Engineer: What is the target, and what are we starting from?

Analyst: The target is a Dabb family protein from Oscillospiraceae, and the sequence may be only one domain of it. The binder is a nanobody, a single antibody domain that reaches its target mainly through three loops, CDR1 to CDR3.

Engineer: Here are the two chains, each numbered sequentially from its first residue.

Target: MIRHIVMWKLTDEAKNSNLQGFVADLQSKFKALIGLVDGLMEIELGLTYEASDYPLVLCCKFTSKEALEGYQVHPAHLAIKDCIKKNTSARIAADYEA

Starting nanobody: QVQLVESGGGLVQTGDSLRLSCAASGRIDSGYAMGWFRQAPGKERELVAAIFLSTGRAYYADFAKGRFTISRDNAKNMLYLRMSSLKPEDTAVYYCAASRMASGSFSADDIEYWGQGTQVTVSS

The two are predicted to dock like this:
């Protein structure tokens, strides 16, 4: 099993607009990838409940390294990334075997 | 730091084959993906093919499947793109790219290192 964890800083504009609507829209788009991306088992997007420098958090579970690679080039995932880049200013990530 | 230098572009005719080369320098380990993107005039850069160093697996855009082959020579730190059955719509600047998997998707916006590009022109 592969865990893929991503955290983003939000732009000031994103924080000051309809943030809850933005996150809900993204949650829906990420959930739609289950069954579309081979080997994607779990995907969750959320906001931290306490203040954080990286408040937008994505947690994914993949069956294999190959499944994660397919996700990294999958057109449906790349379409979501375009939306995220407009509303974020920094990204950190970790991939580990569990 | 990673540096990428493409070569092998040029003017060819419809139906020809061409091999692009990318010489890579610096630290490239199994945490990287490498690949080729192309950009036609007035268009955004689009993925042509990628190879993931951890698995050695290659992934191709639909237009490249069956015509293009990506490969890597680890000993020489070279990345190749063999293009066959070239068409006028394959005319573009071709870019070598490298990125760590932790940087995100293997998309133009997430790429850490780009080459300068090599022009491929396919005449009818």

Analyst: The site is mostly helical. It runs along the target's Lys65, Glu66, Glu69, Gly70, Gln72, Val73, His77, Leu78, Lys81, Asp82 and Lys85, with Arg91 contributed by a strand. Charges of both signs surround a few greasy spots, chiefly Val73 and Leu78. Every structure and every binding outcome we discuss is calculated, and none has been measured at the bench. The starting nanobody has no pose reliable enough to read contacts from, so at first the old residues' roles are unknown.

Engineer: Trial 1 is Met101Lys, in CDR3. It swaps a long greasy side chain for a long charged one. What happens?

Analyst: What Met101 touches can't be read in the baseline. The edit is predicted to leave binding about where it was, so the baseline stays. In the variant, the backbone of Lys101 hydrogen-bonds to the target's Gln72. A backbone contact depends less on which side chain is present, which may be why the swap matters little.

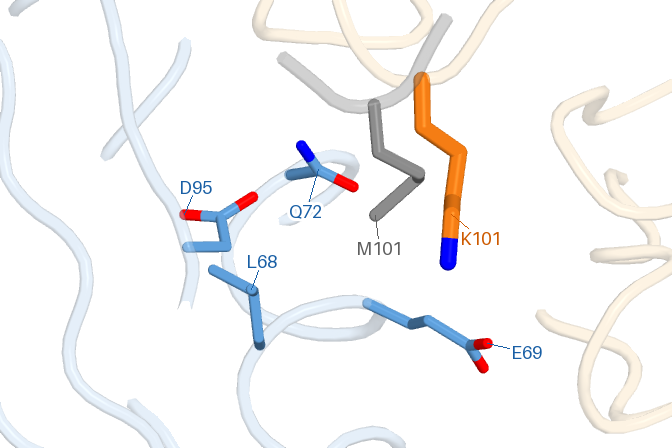
Met101Lys in the nanobody, with the old side chain in gray, the new one in orange and the target's Leu68, Glu69, Gln72 and Asp95 in blue. In every panel, a dashed line is a polar contact in that particular model; the discussion ignores those that don't recur across predictions.

Engineer: Trial 2 is Asp110Gln, near the end of CDR3. It removes a negative charge but keeps a polar side chain.

Analyst: Asp110's contacts are also unreadable in the baseline. The edit is expected to hurt binding, and the baseline is kept. The variant has no dependable contacts either. Since this end of the site holds the target's Lys81 and Lys85, the lost negative charge is a plausible cause.

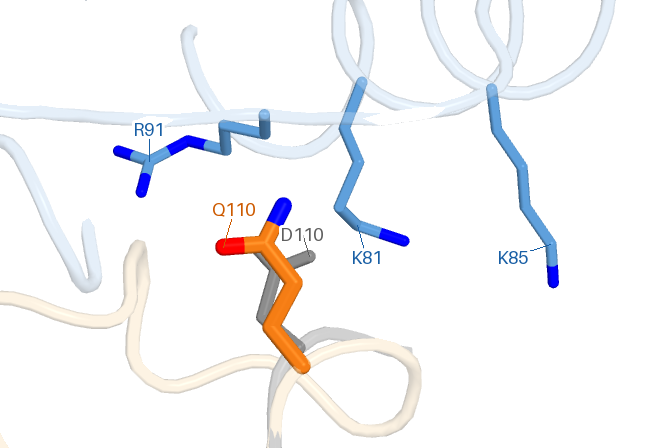
Asp110Gln, shown with the target's Lys81, Lys85 and Arg91.

Engineer: Trial 3 pairs two CDR3 edits, Ser107Thr + Asp110Ser. One adds a methyl group and the other again removes the acid.

Analyst: Neither old residue has a readable contact. Together, the edits are predicted to diminish binding, and they are not carried forward. No trustworthy contacts appear at either position. The loss of charge at 110 may contribute, as with glutamine, but the pair can't show how much each edit matters.

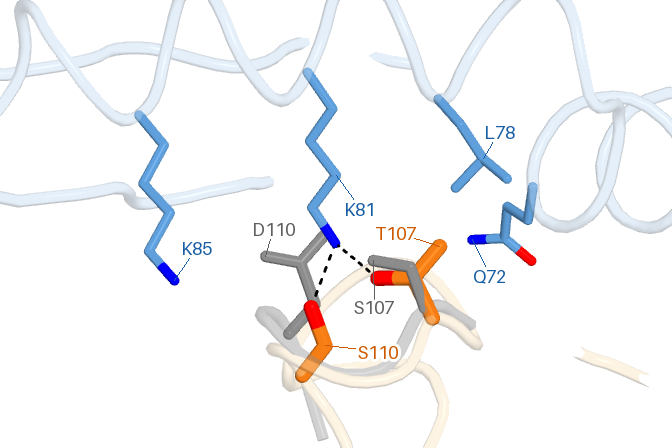
Ser107Thr + Asp110Ser, shown with the target's Gln72, Leu78, Lys81 and Lys85.

Engineer: Trial 4 moves to CDR2 with Arg57Val, trading a long positive side chain for a compact greasy one.

Analyst: Arg57's role in the baseline is unclear. No real change in binding is predicted, so the baseline is unchanged. Val57 rests against the target's Glu66. Perhaps a modest contact there makes up for the lost charge, though without the old contacts that is hard to judge.

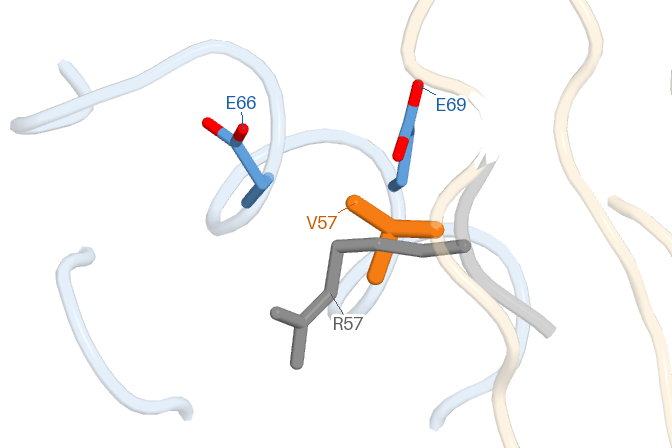
Arg57Val, shown with the target's Glu66 and Glu69.

Engineer: Trial 5 returns to position 107 with Ser107Pro, which puts a rigid ring in CDR3.

Analyst: The serine's contacts are still unknown. Binding is predicted to weaken, and the edit is dropped. The model gives no reliable contacts for Pro107. Proline restricts the backbone and is bulkier than serine, and either could disturb the loop.

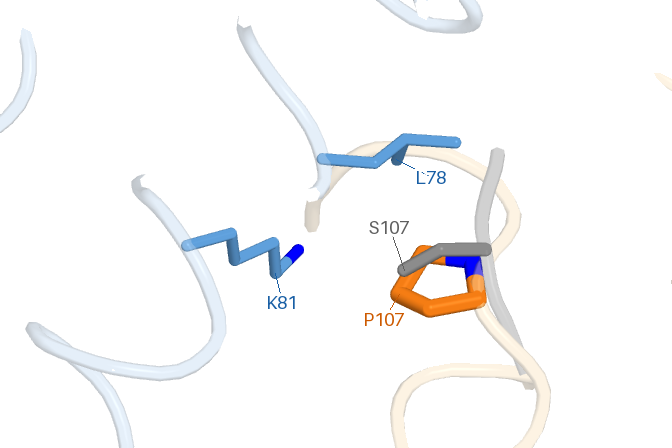
Ser107Pro, shown with the target's Leu78 and Lys81.

Engineer: Trial 6 is another proline, Ser103Pro, earlier in the same loop.

Analyst: Ser103 has no readable contact in the baseline. This edit, too, is expected to hurt, and the baseline stands. No contacts can be trusted for Pro103. One possible reason is that proline stiffens the chain and has no backbone N–H to offer in a hydrogen bond.

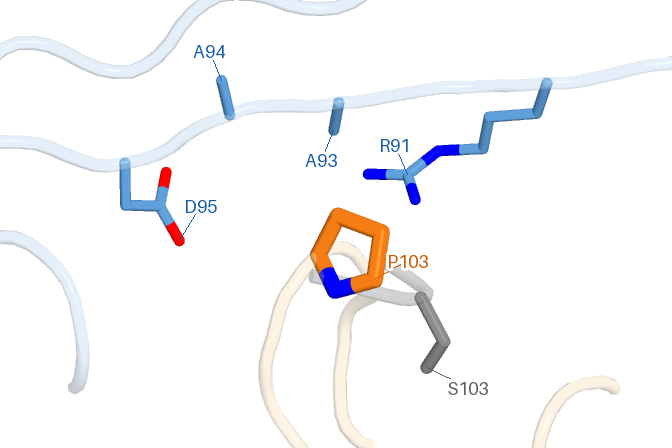
Ser103Pro, shown with the target's Arg91, Ala93, Ala94 and Asp95.

Engineer: Trial 7 is Ser107Gly. Position 107 now loses its side chain altogether.

Analyst: The starting point is the same serine with unknown contacts. The edit is predicted to boost binding, and it becomes part of the baseline. Gly107 only grazes the target's Leu78. The likely benefit is room: threonine, in its pair, and proline both add bulk here, and both trials come out worse.

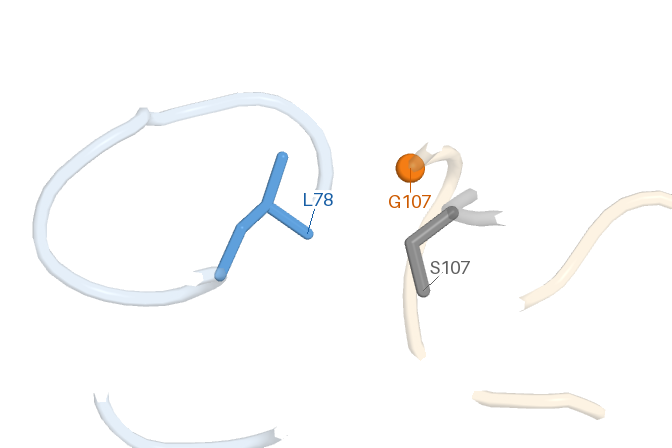
Ser107Gly, shown with the target's Leu78.

Engineer: Trial 8 is Phe52Lys in CDR2. It replaces an aromatic ring with a positive charge, near target glutamates.

Analyst: In the new baseline, Phe52 lies against the target's Glu69 and Val73. The edit is predicted to diminish binding severely, so Phe52 stays. No reliable contacts remain for Lys52. Lysine could in principle attract Glu69, but it can't replace the ring's greasy surface beside Val73, which probably matters more.

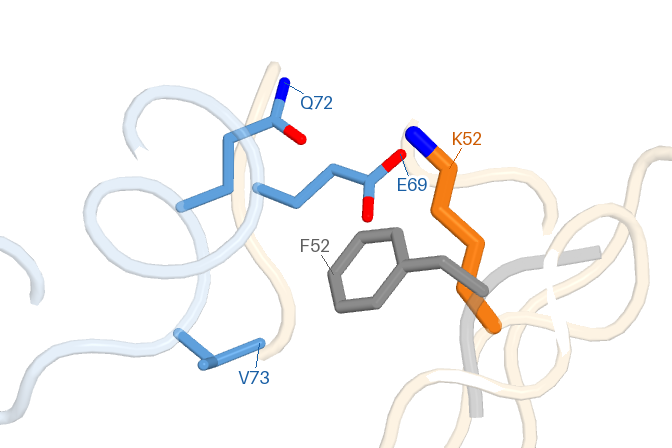
Phe52Lys, shown with the target's Glu69, Gln72 and Val73.

Engineer: Trial 9 is Ser105Gln, in CDR3. The side chain stays polar but gets longer.

Analyst: Ser105 sits against the target's Gln72. Lengthening it is expected to hurt, and the baseline is retained. Gln105 has no dependable contacts. Both residues are polar and uncharged, so size is the likelier problem.

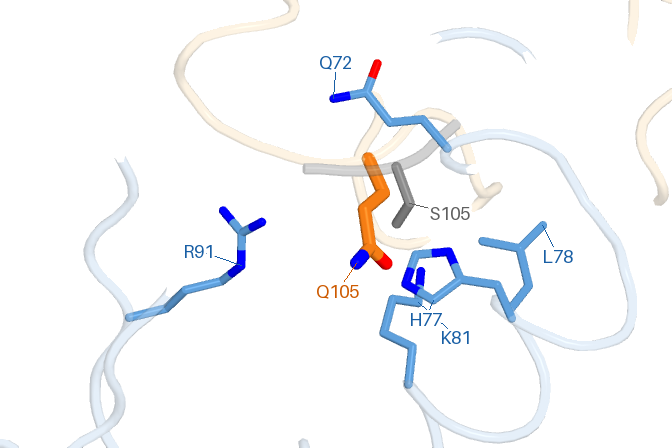
Ser105Gln, shown with the target's Gln72, His77, Leu78, Lys81 and Arg91.

Engineer: Trial 10 is Gly104Leu, next door, which puts a greasy side chain where there was none.

Analyst: Gly104 lightly touches four target residues: Gln72, His77, Lys81 and Arg91. With leucine, weaker binding is predicted, and the edit is not kept. Leu104 has no trustworthy contacts. A bulky, greasy group probably suits these polar neighbors poorly.

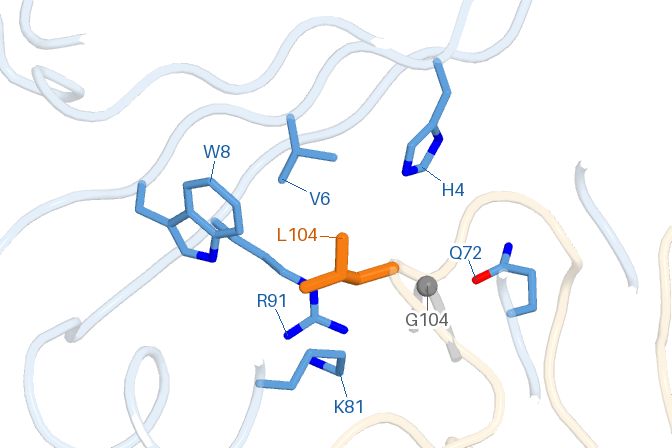
Gly104Leu, shown with the target's His4, Val6, Trp8, Gln72, Lys81 and Arg91.

Engineer: Trial 11 goes back to position 101 with Met101Ser, so the side chain becomes short and polar.

Analyst: Met101 now has a readable contact, against the target's Gln72. The prediction is essentially a tie, and methionine remains in the baseline. Ser101 makes only slight contact with Gln72. With lysine also coming out even, the side chain here seems to contribute little.

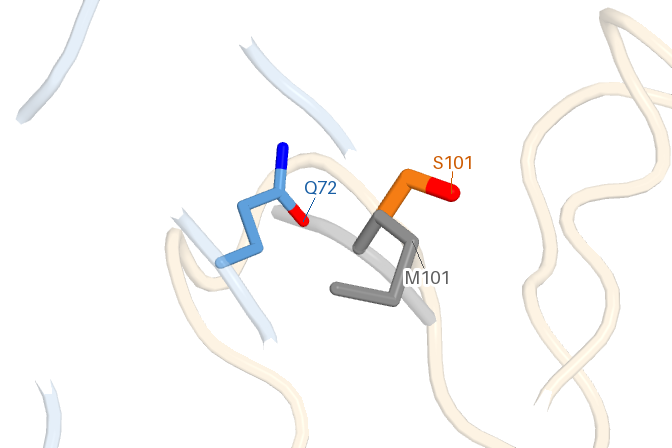
Met101Ser, shown with the target's Gln72.

Engineer: Trial 12 is Phe52Ala. Unlike the lysine edit, it removes the ring without adding a charge.

Analyst: As before, Phe52 covers part of the target's Glu69 and Val73. A large loss of binding is predicted, and the baseline keeps its phenylalanine. Ala52 has no reliable contacts. Since the neutral and charged replacements both fail badly, the lost aromatic surface is the common explanation.

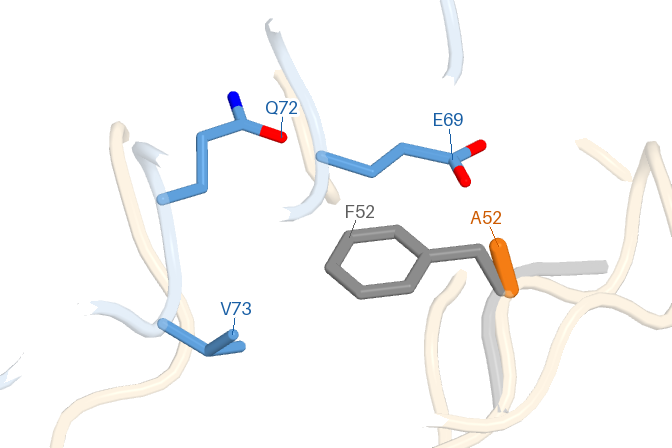
Phe52Ala laid onto the earlier design's pose, shown with the target's Glu69, Gln72 and Val73.

Engineer: Trial 13 is Arg57Ala, at a CDR2 position we have seen with valine. Now the side chain is smaller still.

Analyst: Arg57 lies against the target's Glu66, a pairing of opposite charges that looks favorable. Even so, the edit is predicted to boost binding, and it is carried forward. Ala57 barely meets Glu66 and Glu69. Elsewhere, the binder's Ser54 loses a hydrogen bond to Glu69, Ser105 loses its contact with Gln72, and the backbone of Asp109 loses a hydrogen bond to Lys85. The contacts therefore don't explain the gain.

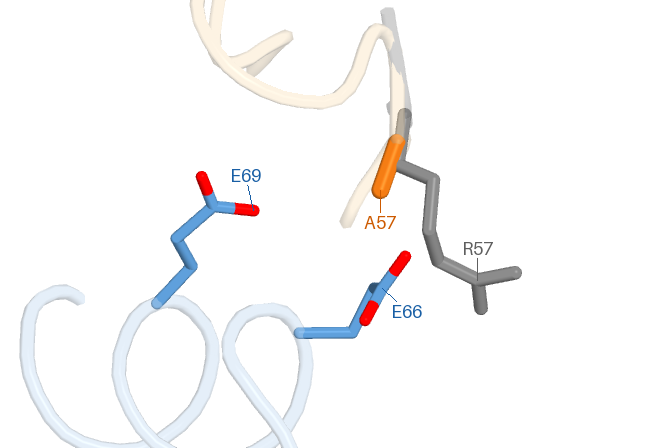
Arg57Ala, shown with the target's Glu66 and Glu69.

Engineer: Trial 14 is Ala102Trp, in CDR3, exchanging a tiny side chain for the largest one.

Analyst: Ala102 works through its backbone, which hydrogen-bonds to the target's Arg91. The predicted binding hardly moves, and the baseline keeps alanine. Trp102 makes the same backbone bond, while the binder's Ser54 gains a hydrogen bond to the target's Glu69. The large ring probably stays clear of the target, neither adding contact nor getting in the way.

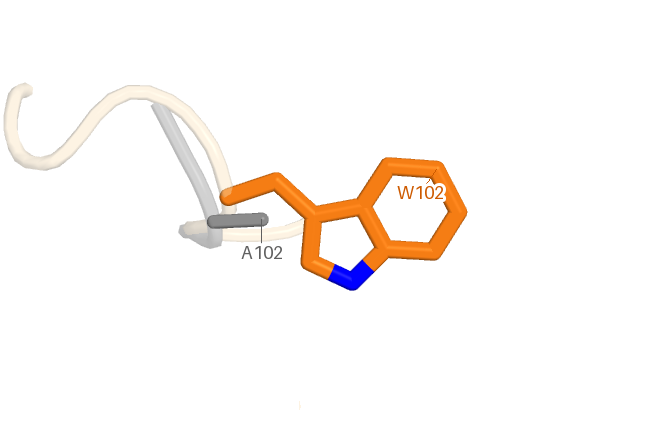
Ala102Trp, where no target residue is close enough to be drawn.

Engineer: Trial 15 changes two CDR2 positions at once, Ser54Leu + Tyr59His.

Analyst: Ser54 just touches the target's Glu69. Tyr59 does much more: its side chain hydrogen-bonds to Glu69 and to the backbone of Glu66, and it lies against Glu69, Gly70 and Val73. The pair is expected to help, and both edits join the baseline. Leu54 still makes only slight contact with Glu69. His59 keeps the hydrogen bond and the packing to Glu69 but loses the rest, while the binder's Thr55 gains contact with the target's Lys65. These changes don't clearly account for the gain, and neither edit can be credited alone.

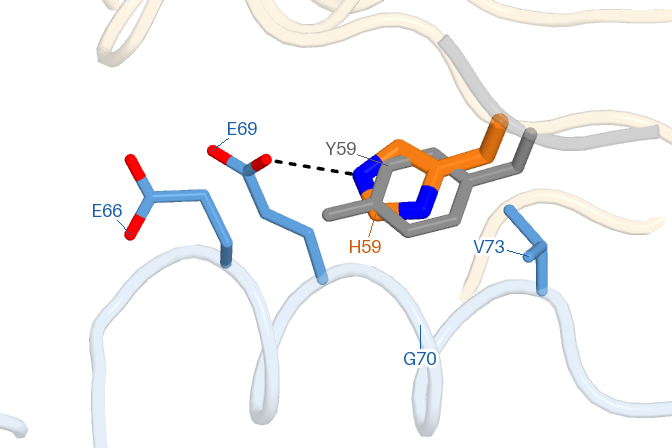
Tyr59His, shown with the target's Glu66, Glu69, Gly70 and Val73.

Engineer: Trial 16 is Gly107Ala, adding a single methyl group at position 107.

Analyst: Gly107 lightly touches the target's Leu78. The edit is predicted to diminish binding sharply, so glycine stays. Ala107 packs more fully against Leu78, and the binder's Asp109 gains a salt bridge with the target's Lys85, but Phe106 loses its contact with Val73. Even a methyl group may be too much here, and the new contacts don't make up for it.

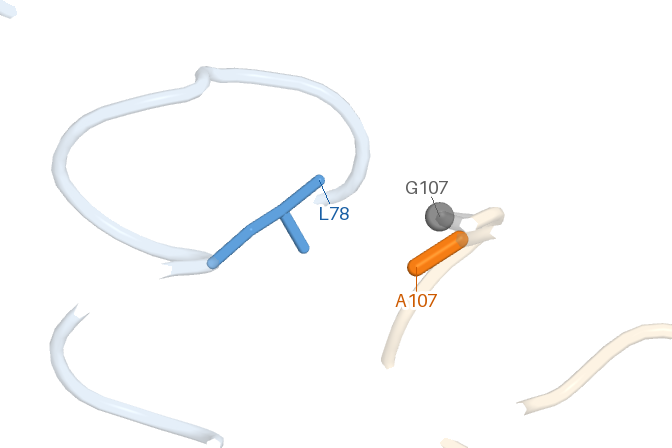
Gly107Ala, shown with the target's Leu78.

Engineer: That is the last trial. Which design comes out on top?

Analyst: The best design carries Ser54Leu, Arg57Ala, Tyr59His and Ser107Gly. It is predicted to bind far better than the starting nanobody, and its modelled interface is moderately confident.

Final nanobody: QVQLVESGGGLVQTGDSLRLSCAASGRIDSGYAMGWFRQAPGKERELVAAIFLLTGAAHYADFAKGRFTISRDNAKNMLYLRMSSLKPEDTAVYYCAASRMASGSFGADDIEYWGQGTQVTVSS

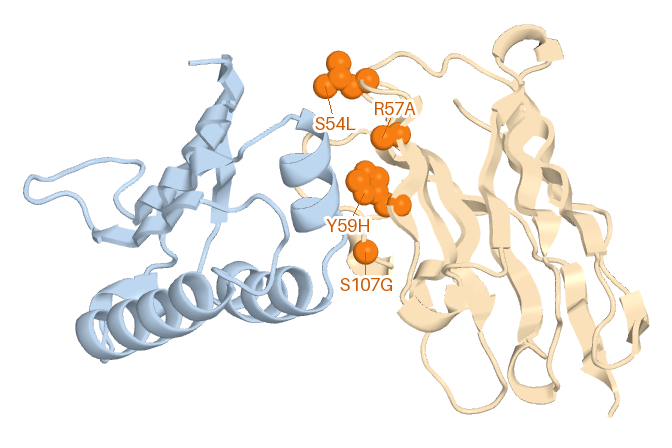
The whole final complex, with the target in pale blue, the binder in pale orange and the side chains that differ from the start as orange spheres.

Engineer: So what does this target want from a binder?

Analyst: The predictions favor an aromatic anchor in CDR2. Phe52 covers the target's Glu69, Gln72 and Val73, and neither a charge nor a small side chain replaces it. Around it, Thr55 and His59 both hydrogen-bond to Glu69, and the framework's Leu47 adds greasy contact with Val73. At 57, alanine is favored over arginine, while valine merely matches arginine on an earlier baseline. Leucine at 54 and histidine at 59 are favored only as a pair.

In CDR3, much of the work falls to the backbone. Ala102 and Ser103 use theirs to bond to Arg91, and Ser103 also reaches Lys81, so proline at 103 is best avoided. Phe106 pairs backbone to backbone with Gln72 and rests on Val73. The side chains at 101 and 102 look fairly free to vary. Positions 104 and 105 favor staying small: glycine at 104, and at 105 a serine that hydrogen-bonds to Lys81. Position 107 wants glycine, as every larger residue tried there fares worse, though threonine was tested only in a pair.

At 110, the predictions favor keeping the acid, which forms a salt bridge with Lys85. Acids need care, though: Asp109 sits near the target's Asp82, a like-charge clash that no trial addresses. In short, the predictions favor a greasy aromatic over Val73, a negative charge facing Lys85, and little bulk where CDR3 passes Leu78.